Side Chains at a Minibinder Interface with a Sphingobacterium Core-Binding Domain Protein

A phenylalanine on one of the target's helices is the most distinctive residue of this site, with side chains from two binder helices gathered around its ring. The target is a core-binding (CB) domain-containing protein from Sphingobacterium, and its partner is an 87-residue minibinder. All structures and binding effects here are model predictions, not experimental findings.

Target sequence: MVSSEKIKNDYLKLLQLIEKEAANETTIQAYLNYLNNYKDRFINEDNIQHGQELREFLKGANRFSDEFSFSNQNISQIRTLINSIYESLNNS

Starting binder: SLTVDELLQEGKRRGLTADEIAKALVAAAPTREIIKGILLILVIFPDRAREILNALERVTRERVPDPKLRDRIVEHVGDLKPPLANQ

A model of the two together, with the target as the first chain:
């Protein structure tokens, strides 16, 4: 049921939200850089085939996300997207 | 007192070794700032990040006595190893 396209779109949306949060904070820029290091793997058509690797990366991304004071506007969606991508990869 | 960003920028300016940077972080910064510093290493030292993070893991195991604090730092260092392993 889970598509490679949904995982790609969710990750791109996550990057957009983190980019908005990073505008004036160096540590969030560093988090964006960390997420961008894996961007190609998440947007690739083969992302489901690499699901275990991508789930391990998302565990780290989730742990780091607790260290930032994201805006009230975006924090819930950021957390939801990370968890949704993780669950999508876990069930494939 | 220096922020972790200022400490890392000074280490870059002075040409400190990976061990010296790791020792300075552990000695000078509160734990939460050390963890933010892990991500800043990727930005400030793009070509040396793996080396510095390996030193930070080693120095943390050697010098941070609180096991919960030590494990938290090591766990976050480990979170960066997959992105850096493919460099």
């Amino acid at each position: 049921m889970v598509s490679s396209e949904k995982i790609k779109n969710d990750y791109l949306k996550l990057l957009q939200l983190i980019e908005k949060e990073a505008a004036n904070e160096t540590t969030i820029q560093a988090y964006l850089n960390y997420l961008n290091n894996y961007k190609d793997r998440f947007i690739n058509e083969d992302n489901i085939q690499h699901g275990q690797e991508l789930r391990e990366f998302l565990k780290g991304a989730n742990r780091f996300s607790d260290e930032f004071s994201f805006s009230n506007q975006n924090i819930s969606q950021i957390r939801t997207l990370i968890n949704s991508i993780y669950e999508s990869l876990n069930n494939s | 007192s220096l922020t972790v960003d200022e400490l890392l920028q000074e280490g870059k300016r002075r040409g400190l070794t990976a061990d010296e940077i790791a020792k300075a972080l552990v000695a000078a910064a509160p734990t939460r700032e050390i963890i933010k510093g892990i991500l800043l290493i990727l930005v400030i030292f793009p070509d040396r990040a793996r080396e510095i993070l390996n030193a930070l893991e080693r120095v943390t195991r050697e010098r941070v006595p609180d096991p919960k604090l030590r494990d938290r730092i090591v766990e976050h260092v480990g979170d960066l190893k997959p992105p850096l392993a493919n460099q």

Each variant makes one replacement in the incumbent, the best design so far, and is judged against it.

The first replacement is K36Q, in binder helix 3, where Lys36 rests against the target's Thr27. The modelled interface improves, and this variant becomes the incumbent. Gln36 hydrogen-bonds to the backbone of target Glu67 and lies against Phe68. The likely gain is that bond, since a neutral amide is a good partner for an exposed stretch of main chain.

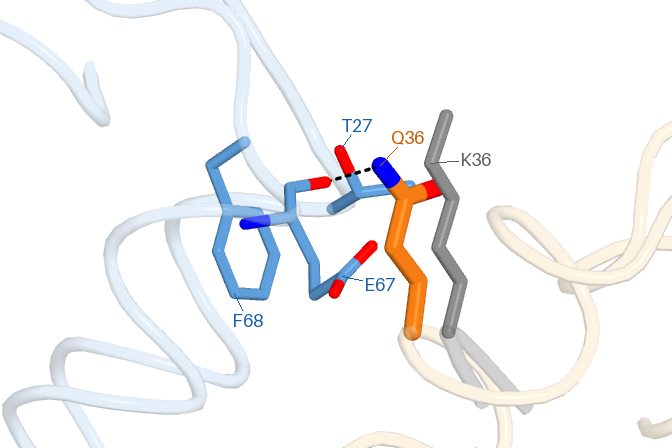
K36Q, with the old side chain in gray, the new one in orange, and target Thr27, Glu67 and Phe68 in blue. The close-ups each come from a single predicted structure, whose polar contacts are dashed; the text counts only contacts that most of the models share.

L39F alters a helix 3 leucine surrounded by the target's Ala30, Tyr31, Tyr34, Phe64 and Phe68. The replacement is predicted to be very harmful. No reliable bound arrangement emerges, so new contacts cannot be described. A rigid ring may be too bulky for a pocket already lined with four aromatic residues.

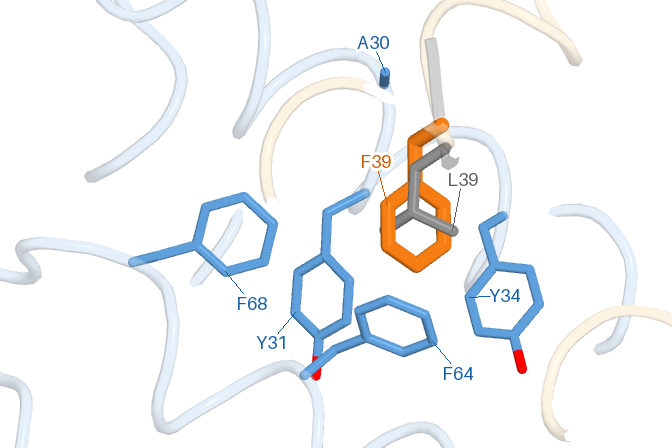
L39F with target Ala30, Tyr31, Tyr34, Phe64 and Phe68.

In binder helix 5, L69D replaces a leucine that has no lasting contact with the target. The modelled interface improves greatly, and Asp69 is carried forward. The aspartate makes no steady contact either, although binder Arg32 gains a hydrogen bond to target Ser69. The contacts do not explain an effect this large.

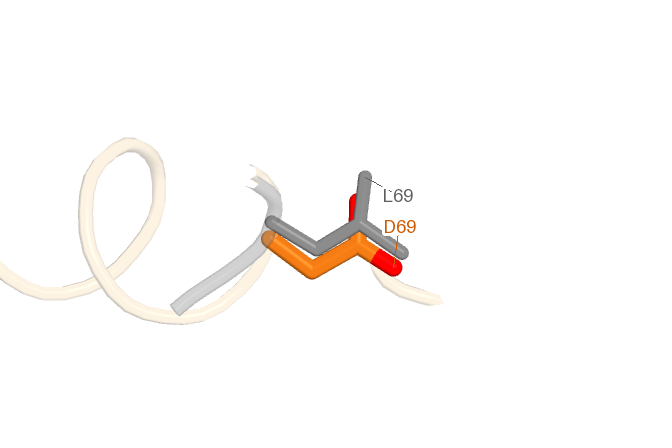
L69D, with no target residue near enough to draw.

L40A shortens a helix 3 leucine that, in the incumbent, leans on the target's Ala30. Here the modelled interface deteriorates sharply. Ala40 only grazes Ala30, and the binder's Val43 and Gln36 lose their packing against target Ala30 and Thr27, respectively. Because the target offers only a methyl group here, the binder probably has to supply the reach.

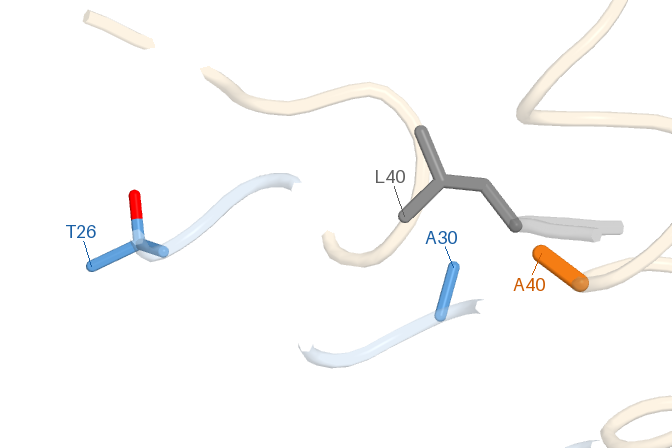
L40A beside target Thr26 and Ala30.

At the binder's C-terminus, Q87N trims a glutamine with no steady partner on the target. The change is predicted to be harmless but brings no gain, so the incumbent stays. Asn87 is equally unengaged, which probably makes the length of the side chain unimportant.

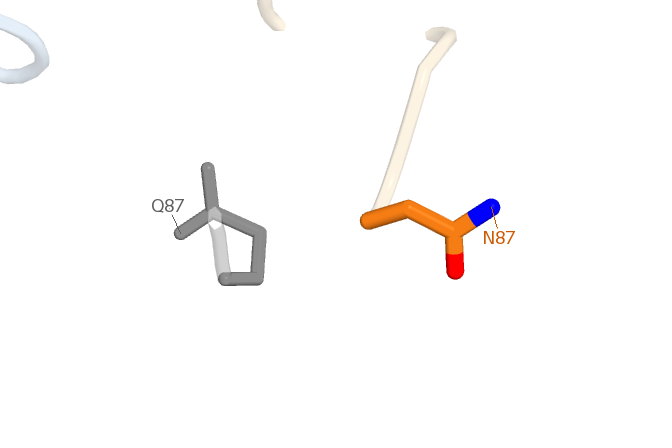
Q87N, with the old binder laid onto the new pose and no target residue within drawing range.

I35K puts a lysine in helix 3 where Ile35 touches the target's Phe64 and Glu67. This is predicted to be strongly harmful. Lys35 forms a salt bridge with Glu67 but leaves Phe64, and binder Arg32 loses its hydrogen bonds to target Ser69 and the Glu67 backbone. A plausible reading is that a positive charge sits poorly between an aromatic ring and a nearby arginine, at a cost the salt bridge cannot repay.

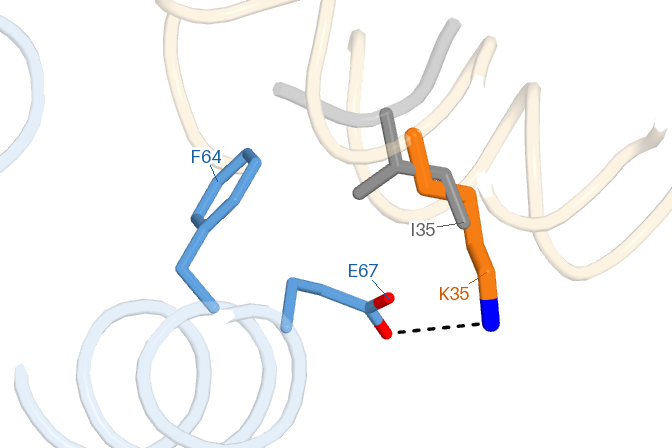
I35K with target Phe64 and Glu67.

L39T returns to the binder leucine enclosed by target Ala30, Tyr31, Tyr34, Phe64 and Phe68. The modelled interface deteriorates severely. Thr39 hydrogen-bonds to the Tyr31 backbone but no longer packs against Tyr31 or Phe68. Short and polar, threonine probably leaves this hydrophobic pocket partly empty.

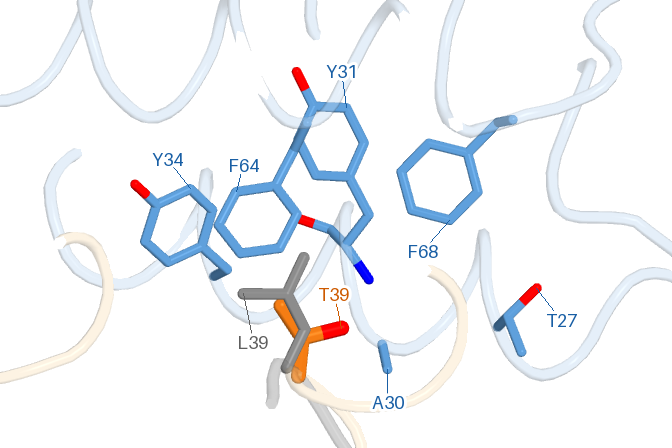
L39T among target Thr27, Ala30, Tyr31, Tyr34, Phe64 and Phe68.

P83F lies in the loop after binder helix 5. Pro83 touches target aromatic residues in the starting design but has no steady contact in the incumbent. The replacement is predicted to be helpful, and it joins Gln36 and Asp69 in the new incumbent. Phe83 settles against the target's Tyr38, Glu56 and Phe57, so the benefit likely comes from covering a largely aromatic patch that proline does not hold consistently.

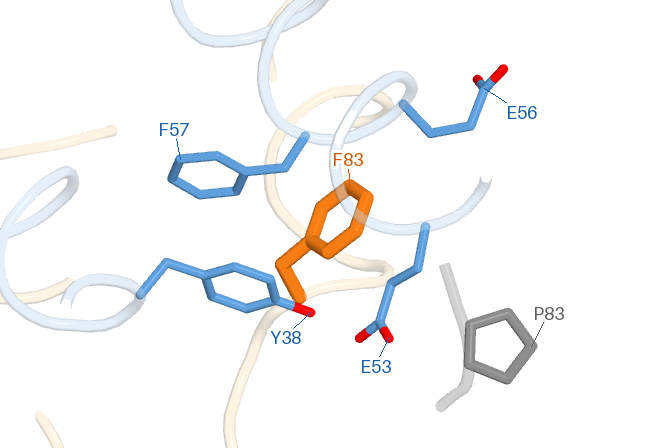
P83F near target Tyr38, Glu53, Glu56 and Phe57, with the old binder laid onto the new pose.

With L39Y, tyrosine takes the place of the binder leucine that contacts target Ala30, Tyr31, Tyr34, Phe64 and Phe68. A large deterioration of the modelled interface follows. Tyr39 keeps four of those partners but loses Phe68, and binder Arg32 and His76 each give up a hydrogen bond to the target backbone. Taken with phenylalanine and threonine, this suggests a pocket that selects for leucine's size and shape as well as its hydrophobicity.

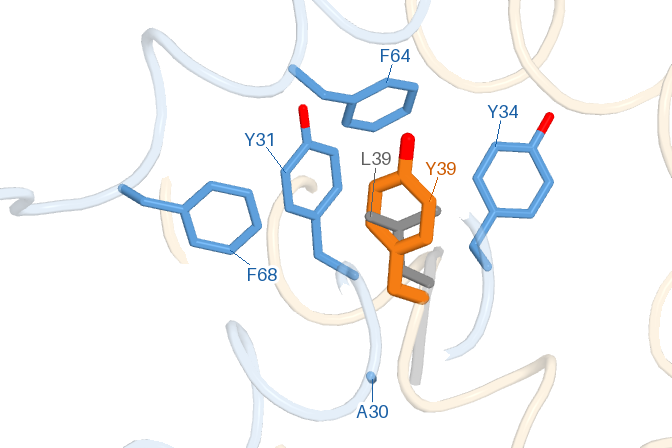
L39Y with target Ala30, Tyr31, Tyr34, Phe64 and Phe68.

H76Y enlarges a helix 5 histidine that lies against the target's Arg63, Phe64 and Glu67 and hydrogen-bonds to the Arg63 backbone. It is predicted to be harmful. Tyr76 keeps all of these contacts and adds a hydrogen bond to Glu67, while binder Arg32 loses its bond to the backbone of target Phe68. The larger ring may strain the local fit, but the contacts give no clear explanation.

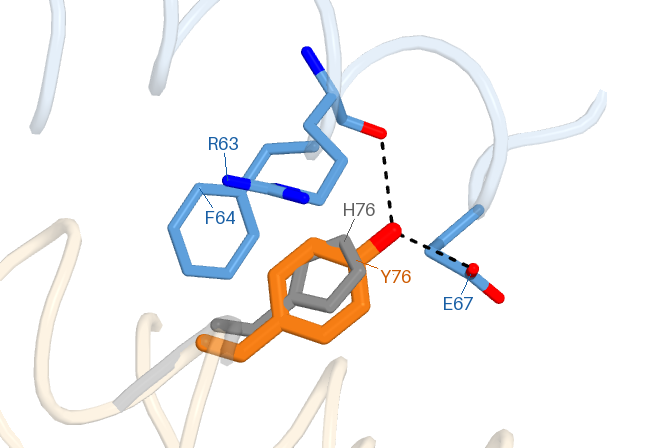
H76Y beside target Arg63, Phe64 and Glu67.

Q36Y replaces the binder glutamine that now touches target Thr27 and Phe68 and bonds to the Glu67 backbone. The modelled interface is about as good as before, and Gln36 stays. Tyr36 preserves both the packing and the backbone bond, which may be why so different a side chain is tolerated. Nearby, binder Arg32 trades three hydrogen bonds for a salt bridge with target Glu67.

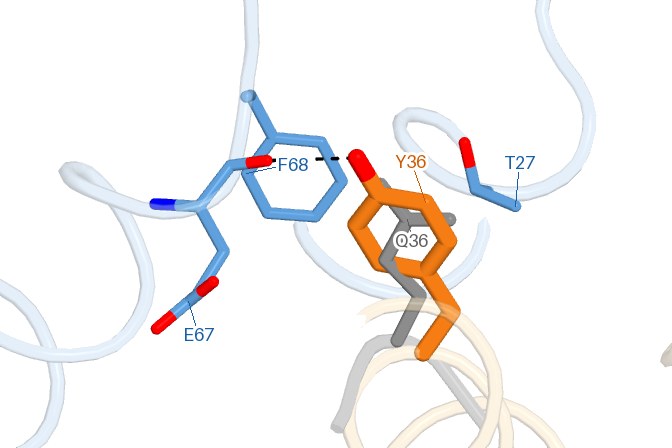
Q36Y with target Thr27, Glu67 and Phe68.

In binder helix 2, D19E lengthens an aspartate that makes no regular contact with the target. The predicted effect is neutral, and the incumbent is retained. Glu19 keeps the same charge and alters no contacts, so there is apparently little for the interface to respond to.

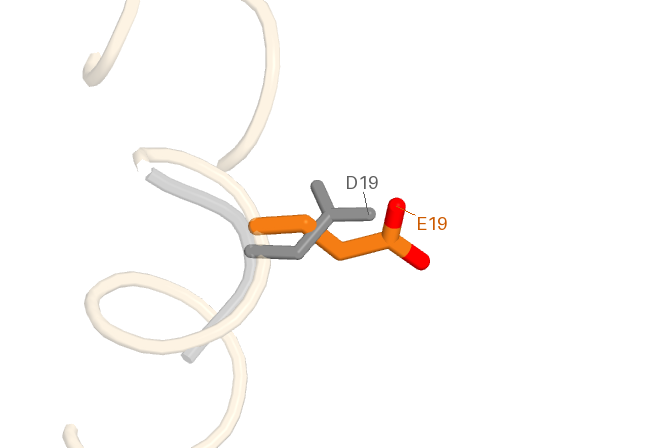
D19E, with no target residue close enough to show.

D79T removes a helix 5 carboxylate from a residue that sits over the target's Gly60 and pairs with Arg63. The replacement is predicted to be harmless, though it is not adopted. Thr79 still covers Gly60 but forms no salt bridge. That ion pair may be dispensable because binder Glu75 also engages the same arginine.

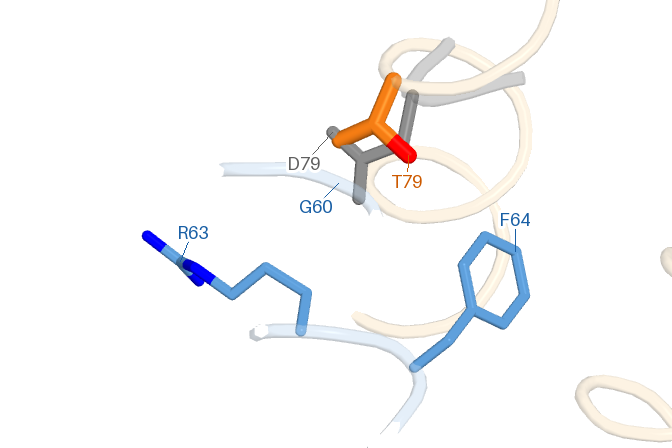
D79T near target Gly60, Arg63 and Phe64.

L42S puts a small polar residue in helix 3, where Leu42 only brushes the target's Asn33 and Asn37. The modelled interface holds level, leaving the incumbent in place. Ser42 keeps a faint contact with Asn33, and binder Asp79 gains contacts with target Tyr34 and Phe64. This leucine probably buries too little target surface to be missed.

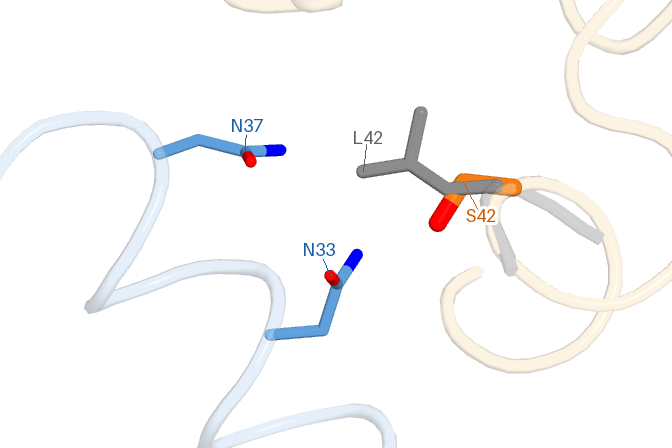
L42S beside target Asn33 and Asn37.

Q36M revisits the binder glutamine that contacts target Thr27, Phe68 and the Glu67 backbone. The modelled interface deteriorates. Met36 retains the packing against Thr27 and Phe68 but not the hydrogen bond, and binder Arg32 loses its bond to the Phe68 backbone. Glutamine and tyrosine both bond to the Glu67 backbone, whereas the lower-ranked lysine and methionine do not, which points to that bond as the useful feature.

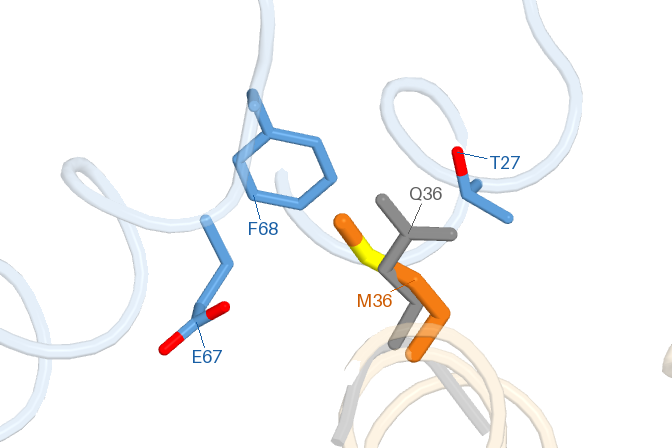
Q36M with target Thr27, Glu67 and Phe68.

E75D shortens a helix 5 glutamate that lies along the target's Arg63 and forms a salt bridge with it. The change is predicted to be neither helpful nor harmful, so Glu75 remains. Asp75 scarcely reaches the arginine. This mirrors D79T and suggests that either binder acid can be spared while the other is present.

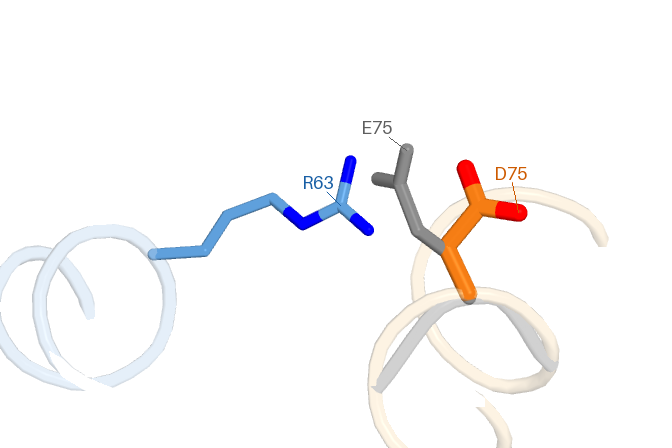
E75D next to target Arg63.

I35A cuts back the binder isoleucine that touches target Phe64 and Glu67. The modelled interface fares about the same, and the incumbent stands. Ala35 has only a glancing contact with Glu67, and binder Arg32 loses three hydrogen bonds, but new contacts from binder Gln36, His76 and Asp79 may compensate. Since alanine also gives up Phe64, the damage from I35K more likely reflects lysine's charge or length than lost packing.

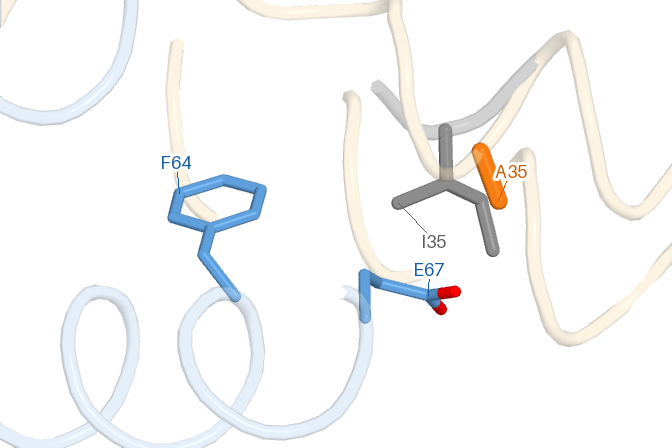
I35A with target Phe64 and Glu67.

F83V exchanges the binder's loop phenylalanine, which rests on target Tyr38, Glu56 and Phe57, for a smaller branched residue. It is predicted to be harmless, without displacing Phe83. Val83 contacts the target's Tyr34, Asn37, Tyr38 and Phe57. The patch seems to need steady hydrophobic cover, which does not have to come from a ring.

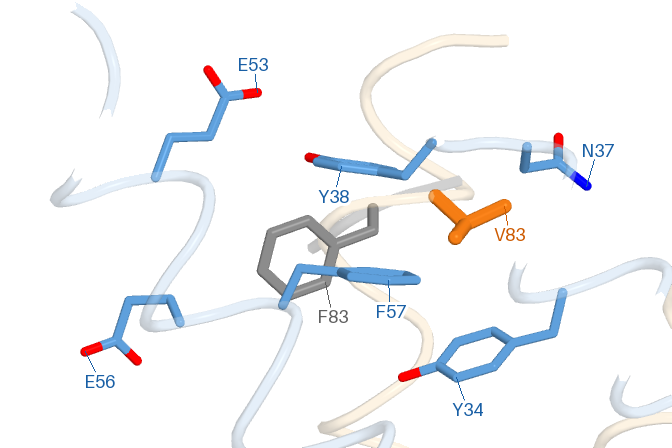
F83V among target Tyr34, Asn37, Tyr38, Glu53, Glu56 and Phe57.

I38M places a flexible methionine in helix 3, where Ile38 meets the target's Phe64. The modelled interface neither improves nor deteriorates appreciably, and Ile38 is kept. Met38 meets the same ring, as binder Leu80 now does too. Either nonpolar side chain appears adequate for this contact.

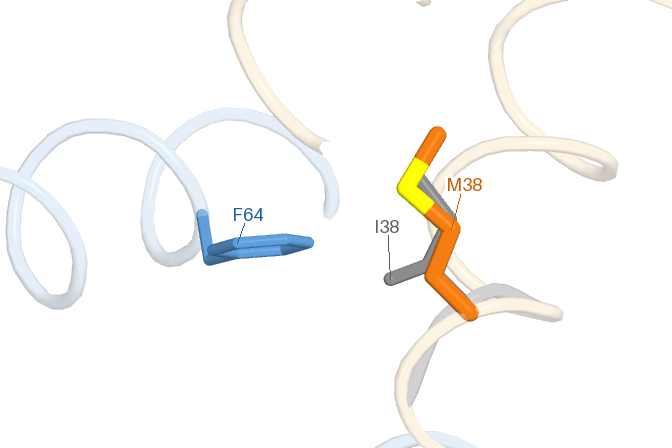
I38M beside target Phe64.

The best design overall is K36Q+L69D+P83F, whose modelled interface is confidently predicted and greatly improved over the start.

Final binder: SLTVDELLQEGKRRGLTADEIAKALVAAAPTREIIQGILLILVIFPDRAREILNALERVTRERVPDPKDRDRIVEHVGDLKPFLANQ

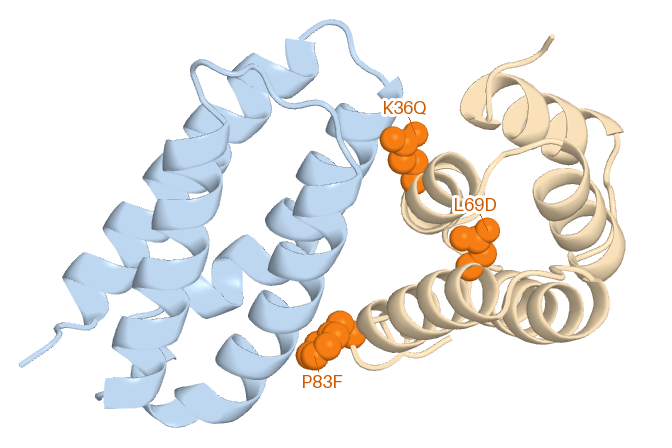
The whole final complex, with the target in pale blue, the binder in pale orange, and side chains that differ from the start as orange spheres.

Against this target, the predictions favor a binder anchored by two leucines in helix 3. Leu39 fills the pocket formed by target Ala30, Tyr31, Tyr34, Phe64 and Phe68, and Leu40 reaches across to Ala30. Binder position 36 does best with a side chain that can hydrogen-bond to the target's Glu67 backbone, such as glutamine or tyrosine. Position 83 suits phenylalanine or valine over target Tyr38 and Phe57, and position 76 prefers histidine to tyrosine. Aspartate is strongly favored over leucine at binder position 69, for reasons the contacts do not reveal.

The predictions argue against aromatic rings or threonine at binder position 39, alanine at 40, lysine at 35, and lysine or methionine at 36. They leave more freedom at positions 19, 38, 42 and 87, and allow either salt bridge to target Arg63 to be lost singly. Overall, they favor a close nonpolar fit around the target's aromatic residues, supported by a well-placed hydrogen bond to its backbone.